# Shaping a nanobody against zebrafish WDR83

The target is WD repeat domain-containing protein 83 (wdr83) from the zebrafish, Danio rerio. The site spans strands and loops that mix acidic, basic and hydrophobic side chains.

Target sequence: MAFPQPRPQAPQLPQHLWRTVDCQQGAVRAVRFNADGNYLLTCGSDKSLKLWSVSRGTLLKTYSGHGYEVLDADGSYDNSQLCSCSSDKTVILWDVASGQVTRKLRGHAGKVNCVQFNEEATVMLSGSIDGTVRCWDTRSRRMEPIQILDESQDGISSLKVSEHELLTGSVDGRVRRYDLRMGQLQVDYIGSPITCVCFSRDGQCTLSSSLDSTVRLLDKSTGEMLGEYSGHVNKGYKLDCCLTDKDTHVLSCSEDGHVYYWDLVEGSLTLKLPVGKAVVQSLSFHPTEPRLLTSMEGRVQVWGAEPEDAAENES

Starting nanobody (VHH): QVQLVETGGGLVQPGGSLRLSCTASGFTFSTYWMNWVRQAPGKGLEWLSGISSGGSYTSYADSVKGRFTISRDNAKNTLYLQMNSLQPDDTAVYFCARSPYEWELPEGYFDSWGQGTQVTVSS

Predicted starting complex, target first:
């Protein structure tokens, strides 16, 4: 609002429902913002991947080609490509505009739980119940992975790429951080199956969620535990966690139908956001704004820090 | 075709021990979570224990925690249940079962079962 200017305020948290999207994809296993936060991806148990406009809540395209549930997806920085992974043991690279499959990559011995592009979208990284991370060249016609990482003693549940680093979470209770330039590996032992990992926005910390219903914040360089967040329910599902756009709060999905917010530094519960009566399976936080996506069963909801203004609907 | 074959059942006295085995074929055993389930005479199915595909995560029903130990040998395609401190109410048919899903108990159906092995605990 130009007149009068609002005063600076404490960081706002997305707690106001802006939009509900009924995706018609069966269960939505994962929801993801694209790199600029203007689009969202939904991964369906009906084998479909869908792309939506966040601001309008409208379906833009459906991507069909997986033989079983789609478990994760990512968009390239330039919005030209998507990648996805599935219970059909494959990774697919898609052309966004045409909807055509560019590559269908086989090699994993079991379902593929997670997938992401590197920053330049020259490589896709995938993690599987087979305990491997596989690196795929997006520019090559070759169908073999350019690298296989097999350090994990059990399935890979989550991975994230930031700059030259790869962070993985495994059922073996370990968070692994690979320096892809130097070929170095750091291992942090959590002791319970990892369900989600991510980096802090400033890149100095890692966050992990695990089946002991606990989210943990670790110093990336030393492995020292800086924070521990509990009170939610995570006992049997691969649930997402994340940090807010300004690294002020920790979020986690929960089996009790809520998204939990904790103050990063104090560790105290700030907000218990009621999403519904079923498992909240996935969440994604906007790259730069206080905006949250949640999935629960076949529905995705968009949450903002302020009630949605009716004047915005006229554009 | 998927096959699961349990062995190792039998008659044992109260306080005794048995080790059950389940041999798997027809699928990639090392990429599936596996479970033990039992059915006592005249009762429904009771989930006992589960183990992750790599063997690093195990879970147990309260009724058997501390007495039973699940394990697996992926090189031999074999699932095990070590049962200690057996009591008469442990008498049941014991099944091994394959989970089509990780994480989602009790979403909770198993897509393949063995034929079961009888365990009888009596003096």
């Amino acid at each position: 609002m130009a007149f009068p200017q609002p005063r600076p305020q404490a960081p706002q948290l997305p707690q106001h429902l802006w939009r509900t999207v009924d995706c018609q994809q069966g269960a939505v296993r994962a929801v993801r913002f694209n790199a600029d936060g203007n689009y969202l991806l939904t991964c369906g148990s009906d084998k479909s991947l869908k792309l939506w406009s966040v601001s309008r809540g409208t379906l833009l395209k459906t991507y069909s080609g997986h033989g079983y549930e789609v478990l994760d997806a990512d968009g390239s920085y330039d919005n030209s490509q998507l990648c996805s992974c599935s219970s059909d043991k494959t990774v697919i690279l898609w052309d966004v505009a045409s909807g055509q499959v560019t590559r269908k990559l086989r090699g994993h011995a079991g379902k593929v739980n997670c997938v992401q592009f590197n920053e330049e979208a020259t490589v896709m990284l995938s993690g599987s119940i087979d305990g491997t991370v596989r690196c795929w060249d997006t520019r090559s016609r070759r169908m073999e992975p350019i690298q296989i990482l097999d350090e994990s003693q059990d399935g890979i549940s989550s991975l994230k790429v930031s700059e030259h680093e790869l962070l993985t979470g495994s059922v073996d209770g370990r968070v692994r951080r690979y320096d892809l330039r130097m070929g170095q590996l750091q291992v942090d032992y959590i002791g319970s199956p990892i369900t989600c990992v991510c980096f802090s926005r400033d890149g100095q910390c890692t966050l992990s969620s695990s089946l002991d219903s606990t989210v943990r914040l670790l110093d990336k360089s030393t492995g020292e535990m800086l924070g521990e967040y509990s009170g939610h329910v995570n006992k049997g599902y691969k649930l997402d966690c994340c940090l807010t756009d300004k690294d002020t709060h920790v979020l986690s999905c929960s089996e009790d139908g809520h998204v939990y917010y904790w103050d990063l530094v104090e560790g105290s519960l700030t907000l218990k956001l009621p999403v519904g009566k079923a498992v909240v399976q996935s969440l994604s936080f906007h790259p730069t704004e206080p905006r949250l996506l949640t999935s629960m069963e076949g529905r995705v909801q968009v949450w903002g820090a302020e009630p949605e203004d009716a004047a915005e609907n006229e554009s | 075709q998927v096959q699961l074959v349990e062995t190792g059942g039998g008659l044992v006295q109260p306080g005794g021990s048995l080790r059950l085995s389940c041999t798997a074929s027809g699928f990639t055993f090392s990429t599936y979570w596996m479970n033990w389930v039992r059915q006592a005479p005249g009762k429904g199915l009771e989930w006992l224990s589960g183990i992750s595909s790599g063997g690093s995560y195990t879970s147990y029903a309260d009724s058997v925690k501390g007495r039973f130990t699940i394990s697996r040998d992926n090189a031999k395609n074999t699932l095990y249940l070590q049962m200690n401190s057996l009591q008469p109410d442990d008498t049941a048919v014991y099944f091994c079962a394959r989970s089509p899903y990780e994480w989602e108990l009790p979403e909770g159906y198993f897509d393949s079962w063995g034929q079961g092995t009888q365990v009888t605990v009596s003096s």

Numbering runs sequentially along each chain and follows no antibody scheme. Every structure and binding outcome here comes from computation rather than measurement.

At the start, the binder's CDR2 loop surrounds target Asp154 with hydrogen bonds. In its CDR3 loop, Glu102 forms a salt bridge with target Lys111, while Trp103 rests against a target patch that includes Val171, Leu211 and Tyr237. Each design is compared with the parent sequence, meaning the best one so far.

## 1. What does Leu105Trp do in CDR3?

Predicted affinity is about the same, so leucine stays. Leucine only grazes target Gly236 and Tyr237, and tryptophan likewise skims Lys235 and Gly236. The larger ring appears to find little extra surface to cover.

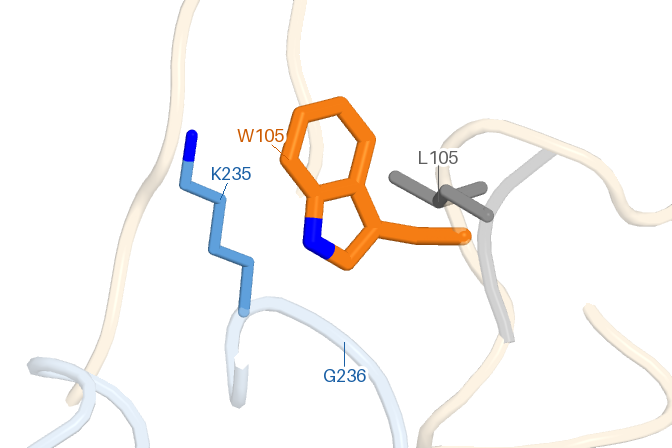
Leu105Trp beside target Lys235 and Gly236, with the old side chain gray, the new one orange and target residues blue. These views use one predicted model apiece and draw its polar contacts as dashes; a bond that most other predictions lack is treated as absent in the text.

## 2. How does Glu102His fare in CDR3?

Predicted affinity is lower, and the mutation is dropped. Histidine still lies against target Lys111, but loses glutamate's salt bridge to it, along with the hydrogen bond to target Asn113 and packing on Ile129. A mostly neutral ring is probably a poor substitute for a negative charge beside lysine.

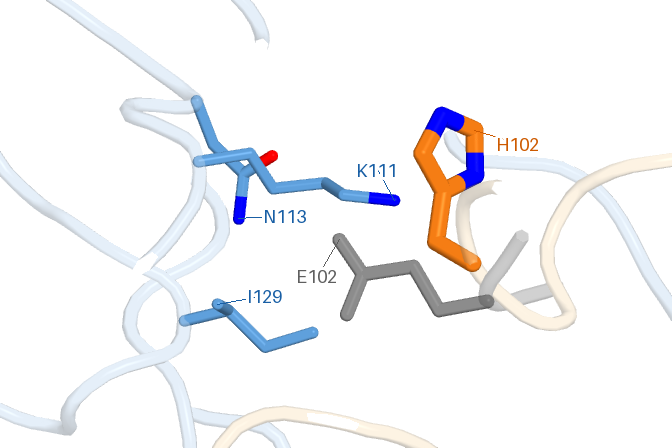
Glu102His with target Lys111, Asn113 and Ile129.

## 3. What happens with Tyr101Asp, one position earlier?

Predicted affinity is slightly higher, making this the parent sequence. Tyrosine merely brushes target Glu69, whereas aspartate forms a salt bridge with target Lys111. It also sits near the like charge of Glu69, which may limit the benefit.

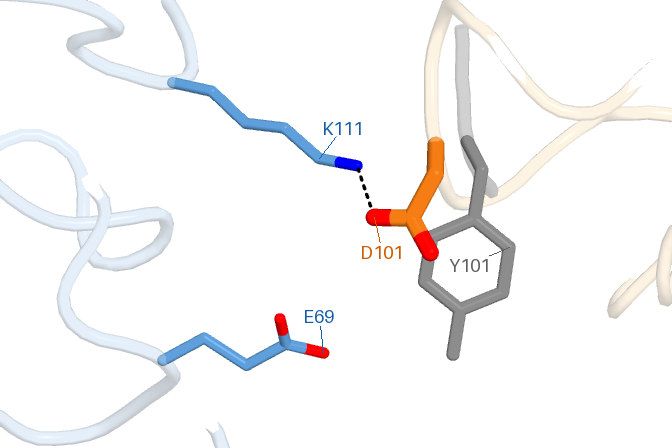
Tyr101Asp with target Glu69 and Lys111.

## 4. What do Ser52Tyr, Ser53Arg and Ser56Lys do in CDR2?

They give far lower predicted affinity and are discarded. In the parent sequence, all three serines hydrogen-bond to target Asp154. The mutant cannot be placed reliably, so its contacts are unknown. Bulky replacements may crowd this tight loop, even though two are opposite in charge to the aspartate.

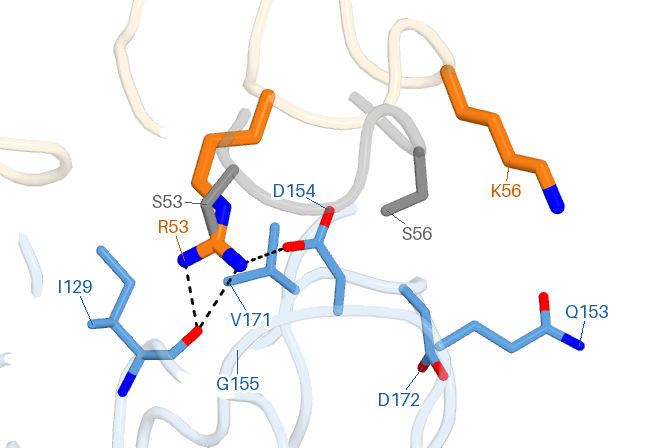
Ser53Arg and Ser56Lys with target Ile129, Asp154, Asp172 and their neighbours.

## 5. How do Gly50Ala, Glu107Tyr, Tyr109Ser and Ser112Tyr fare together?

This design has slightly higher predicted affinity, and all four mutations carry forward. In CDR3, Tyr107 leans on target Tyr237, where glutamate has no lasting contact, and binder Glu104 gains a salt bridge with target Arg29. The other mutated positions do not engage the target before or after. Aromatic packing may help, but no mutation is tested alone.

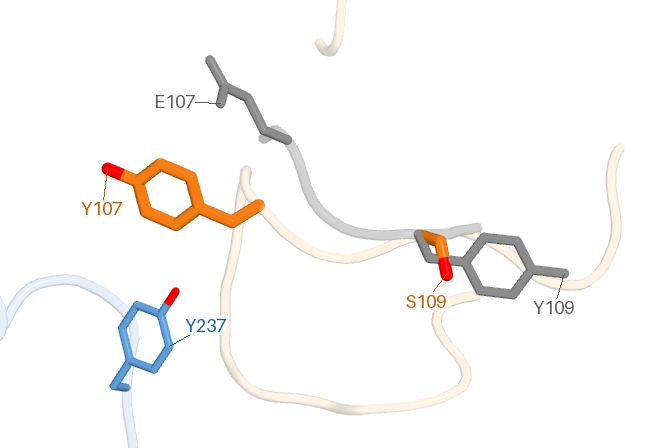
Glu107Tyr and Tyr109Ser with target Tyr237.

## 6. What follows from Gly54Tyr and Tyr107Ile?

Predicted affinity is lower, so neither is kept. Binder Tyr54 retains the backbone hydrogen bond to target Asp154 and adds packing there and on Asp130. However, binder Ser53 loses its hold on target Asp154 and Ile129, and Ile107 gives up the contact with target Tyr237. Either disturbance could contribute.

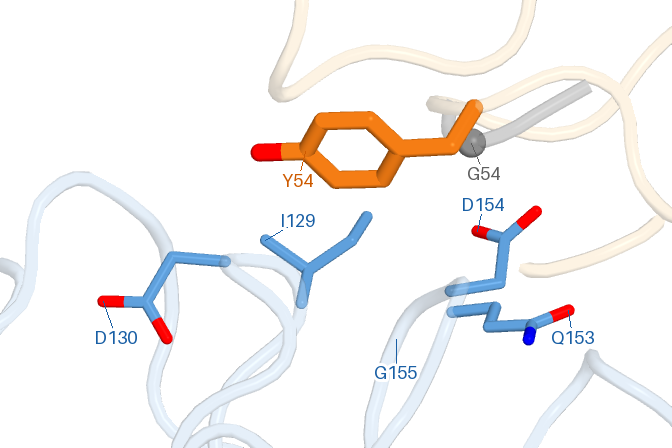
Gly54Tyr with target Ile129, Asp130, Gln153, Asp154 and Gly155.

## 7. What is the effect of Ala50Gly, Ser59Tyr and Ser99Phe?

Predicted affinity hardly moves, and the parent sequence stands. None of these positions, in CDR2 or CDR3, touches the target consistently in either form. Elsewhere, binder Pro100 gains a backbone hydrogen bond to target Lys111 while binder Glu102 loses its packing there, so indirect effects may cancel.

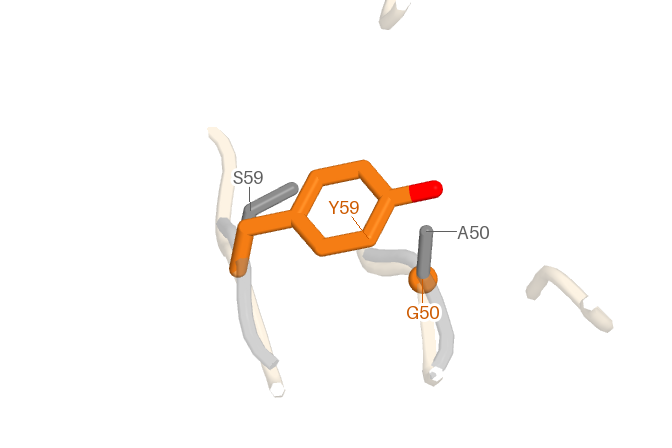
Ala50Gly and Ser59Tyr, with no target residue near enough to draw.

## 8. How does the binder respond to Tyr57Val and Trp103Gln?

Predicted affinity is far lower, and both are rejected. Binder Trp103 spreads across target Ser157, Val171, Thr195, Leu211, Tyr237 and Lys238. With glutamine in its place, that packing gives way to a backbone hydrogen bond to target Lys111 in a shifted pose. In CDR2, Val57 keeps tyrosine's contact with target Pro193 but trades Leu211 for Val171.

The broad aromatic rings probably seat the binder on this largely nonpolar patch, although their separate shares are unknown.

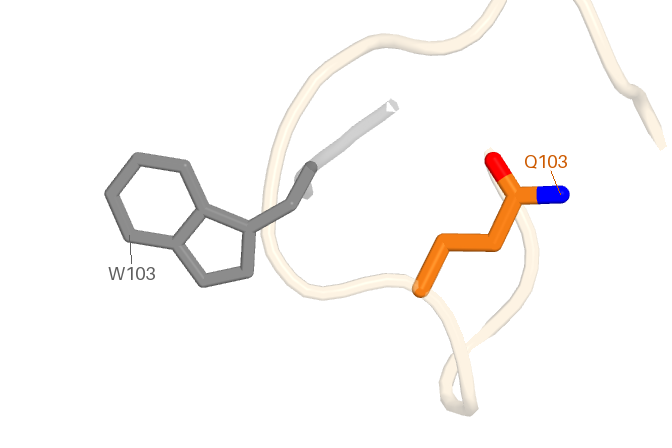
Trp103Gln, with the old binder overlaid on the new pose and no target residue near enough to draw.

## 9. What do Ala50Gly and Ser59Tyr do on their own?

The pair gives slightly higher predicted affinity and enters the parent sequence. Neither CDR2 position makes a lasting target contact. Binder Leu105 gains packing on target Gly236, while binder Glu102 and Trp103 lose some of theirs, so the contacts leave the gain unexplained. Comparison with design 7 suggests that Ser99Phe offsets this small benefit.

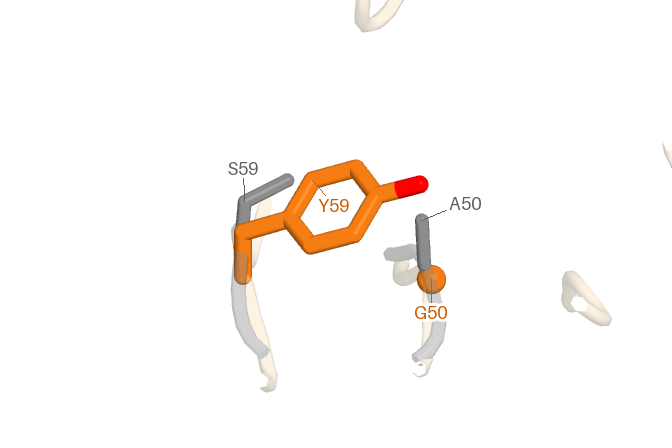
Ala50Gly and Ser59Tyr, with the target too distant to appear.

## 10. What does Asn35His do in CDR1?

Predicted affinity is essentially unchanged, and asparagine remains. Neither side chain engages the target steadily. The salt bridges from binder Asp101 and Glu104 disappear, hinting that they are not essential.

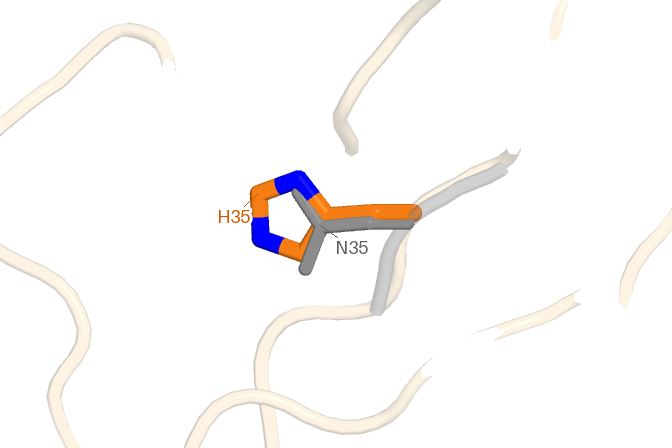
Asn35His, with no target residue close enough to show.

## 11. What comes of Glu104Tyr and Tyr107Glu in CDR3?

The swap leaves predicted affinity about level and is not kept. Binder Glu104 has a salt bridge to target Arg29, a backbone hydrogen bond with Gly236 and packing on Tyr237. Tyrosine instead rests on target Arg29 and Leu71, while binder Asp101 pairs with Arg29, perhaps compensating. Binder position 107 has no stable contact in either this parent sequence or the mutant.

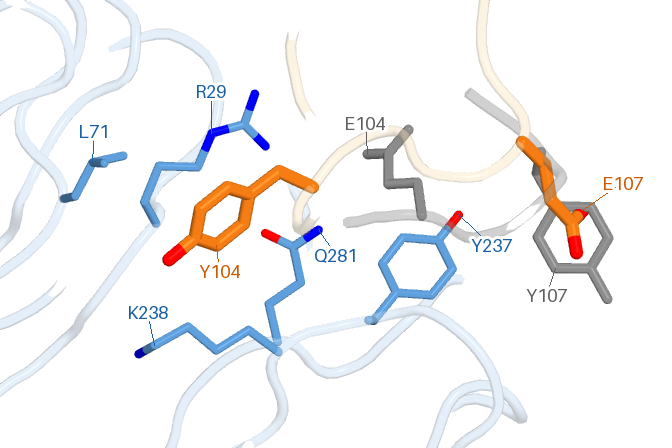
Glu104Tyr and Tyr107Glu near target Arg29, Leu71 and Tyr237, with the old binder overlaid on the new pose.

## 12. How do Ser99Leu and Pro106Glu fare in CDR3?

There is little change in predicted affinity, so the parent sequence stays. Binder position 99 remains out of steady contact, and Glu106 just reaches target Tyr237. Binder Trp103 regains target Val171 but loses Thr195, Leu211 and Tyr237. The contacts do not explain why this costs so little.

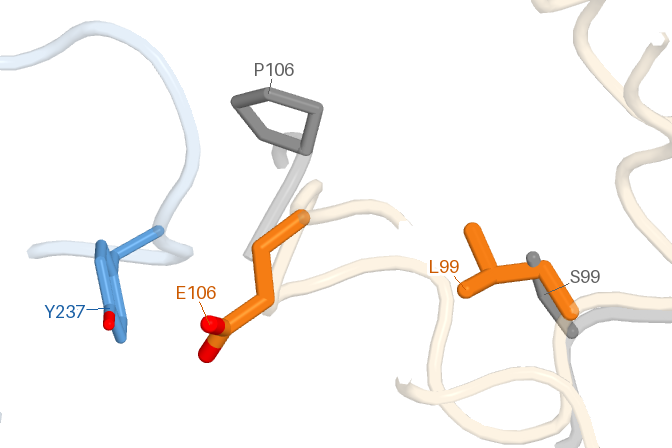
Pro106Glu and Ser99Leu with target Tyr237.

## 13. What happens with Tyr59Ser and Leu105Phe?

Predicted affinity comes out lower, and both are dropped. In this parent sequence, Leu105 nestles against target Gly236 and shares a backbone hydrogen bond with it, whereas phenylalanine only grazes it. The rigid ring may fit poorly, but the design also reverses a mutation from design 9, so either change could be responsible.

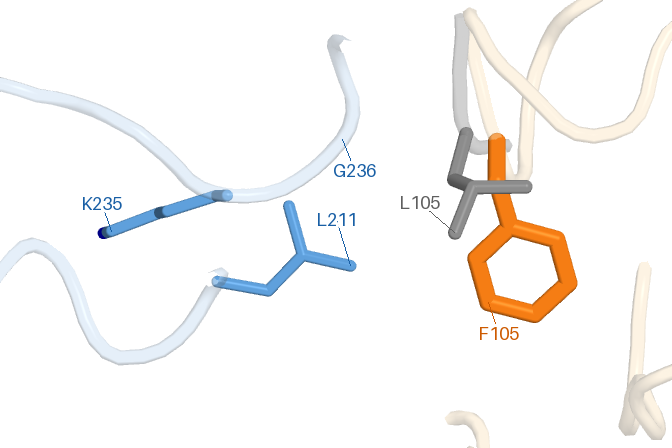
Leu105Phe with target Leu211, Lys235 and Gly236.

## 14. What do Trp33Glu, Gly54Lys, Gly55His, Tyr57Glu and Asp101Glu do together?

Predicted affinity is far lower, and none is retained. The mutations replace binder residues that cover target Val171, Pro193 and Leu211, hydrogen-bond to Asp154 and pair with Lys111. No trustworthy pose emerges. Charges facing nonpolar surface and the loss of flexible glycines are plausible causes, but cannot be separated.

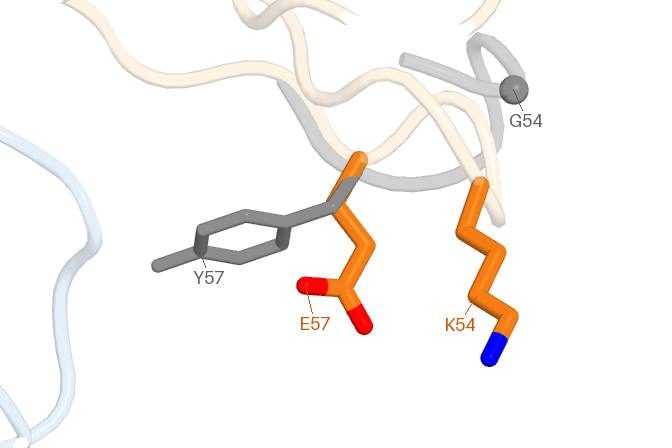
Tyr57Glu and Gly54Lys, with the old binder overlaid on the new pose and no target residue near enough to draw.

## 15. What follows from Ser30Arg, Ser56Thr, Ser99Leu, Pro106Tyr and Tyr107Ser?

Predicted affinity is higher, and this becomes the parent sequence. Binder Thr56 preserves serine's hydrogen bonds to target Asp154 and, with an extra methyl group, also reaches Gln153. Binder Tyr106 lies against target Lys235, a contact proline lacks. In CDR1, Arg30 brushes target Ala109 and Asp130, while binder positions 99 and 107 remain unengaged. The added packing may explain the gain, but credit belongs to the whole set.

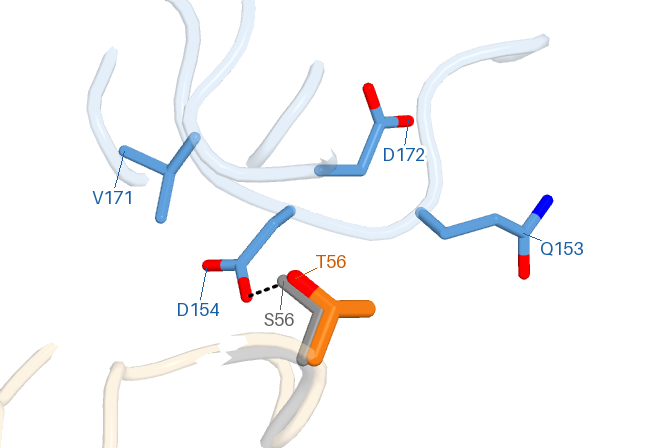
Ser56Thr with target Gln153, Asp154, Val171 and Asp172.

## 16. What is the effect of Ser53Met and Glu104Leu?

This pair has far lower predicted affinity and is discarded. Binder Met53 touches target Ile129, Asp130 and Asp154 but lacks serine's hydrogen bond to Asp154. Binder Leu104 keeps the backbone bond with target Gly236, losing the Arg29 salt bridge and Tyr237 packing.

Design 11 tolerates the loss of Glu104, which casts suspicion on placing a greasy methionine among acidic residues. Still, leucine is a different replacement from tyrosine and may also contribute.

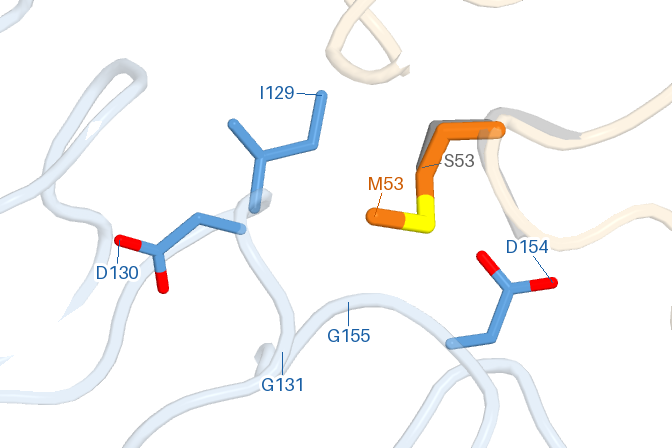
Ser53Met with target Ile129, Asp130, Gly131, Asp154 and Gly155.

## The resulting nanobody

Design 15 is the best overall, with far higher predicted affinity than the start and a confidently modelled interface. It carries Ser30Arg, Ser56Thr, Ser59Tyr, Ser99Leu, Tyr101Asp, Pro106Tyr, Glu107Ser, Tyr109Ser and Ser112Tyr.

Final sequence: QVQLVETGGGLVQPGGSLRLSCTASGFTFRTYWMNWVRQAPGKGLEWLSGISSGGTYTYYADSVKGRFTISRDNAKNTLYLQMNSLQPDDTAVYFCARLPDEWELYSGSFDYWGQGTQVTVSS

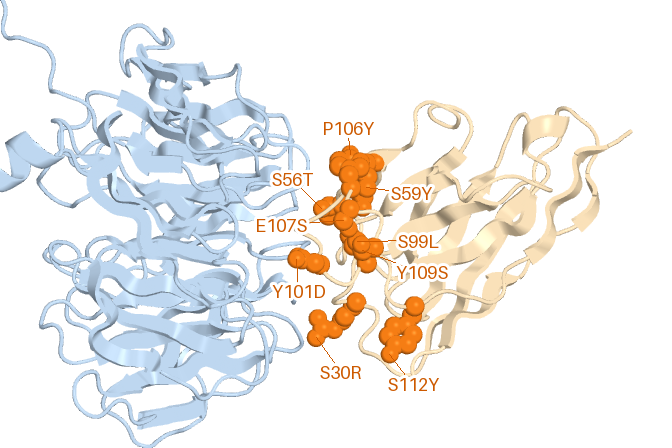
The final complex, with the target pale blue, the binder pale orange and side chains that differ from the start as orange spheres.

## What this target wants from a binder

Around target Asp154, the predictions favor a compact CDR2 rich in hydrogen-bond donors: serines at binder positions 52 and 53, glycines at 54 and 55, and threonine or serine at 56. Beside target Lys111 they favor acidic side chains, with binder Asp101 and Glu102 each supported by a single-mutation comparison.

Over the target patch of Val171, Pro193, Leu211 and Tyr237, the favored designs keep the binder's aromatic Trp33, Tyr57 and Trp103. Binder Leu105 and Tyr106 extend the interface along target Gly236 and Lys235. Binder Glu104 pairs with target Arg29, though tyrosine is tolerated there in one combination.

The predictions argue against removing the charge at binder position 102, and against combinations that crowd positions 52 to 56 or replace the central aromatic rings with smaller or polar side chains. Extra bulk at position 105 brings no predicted benefit.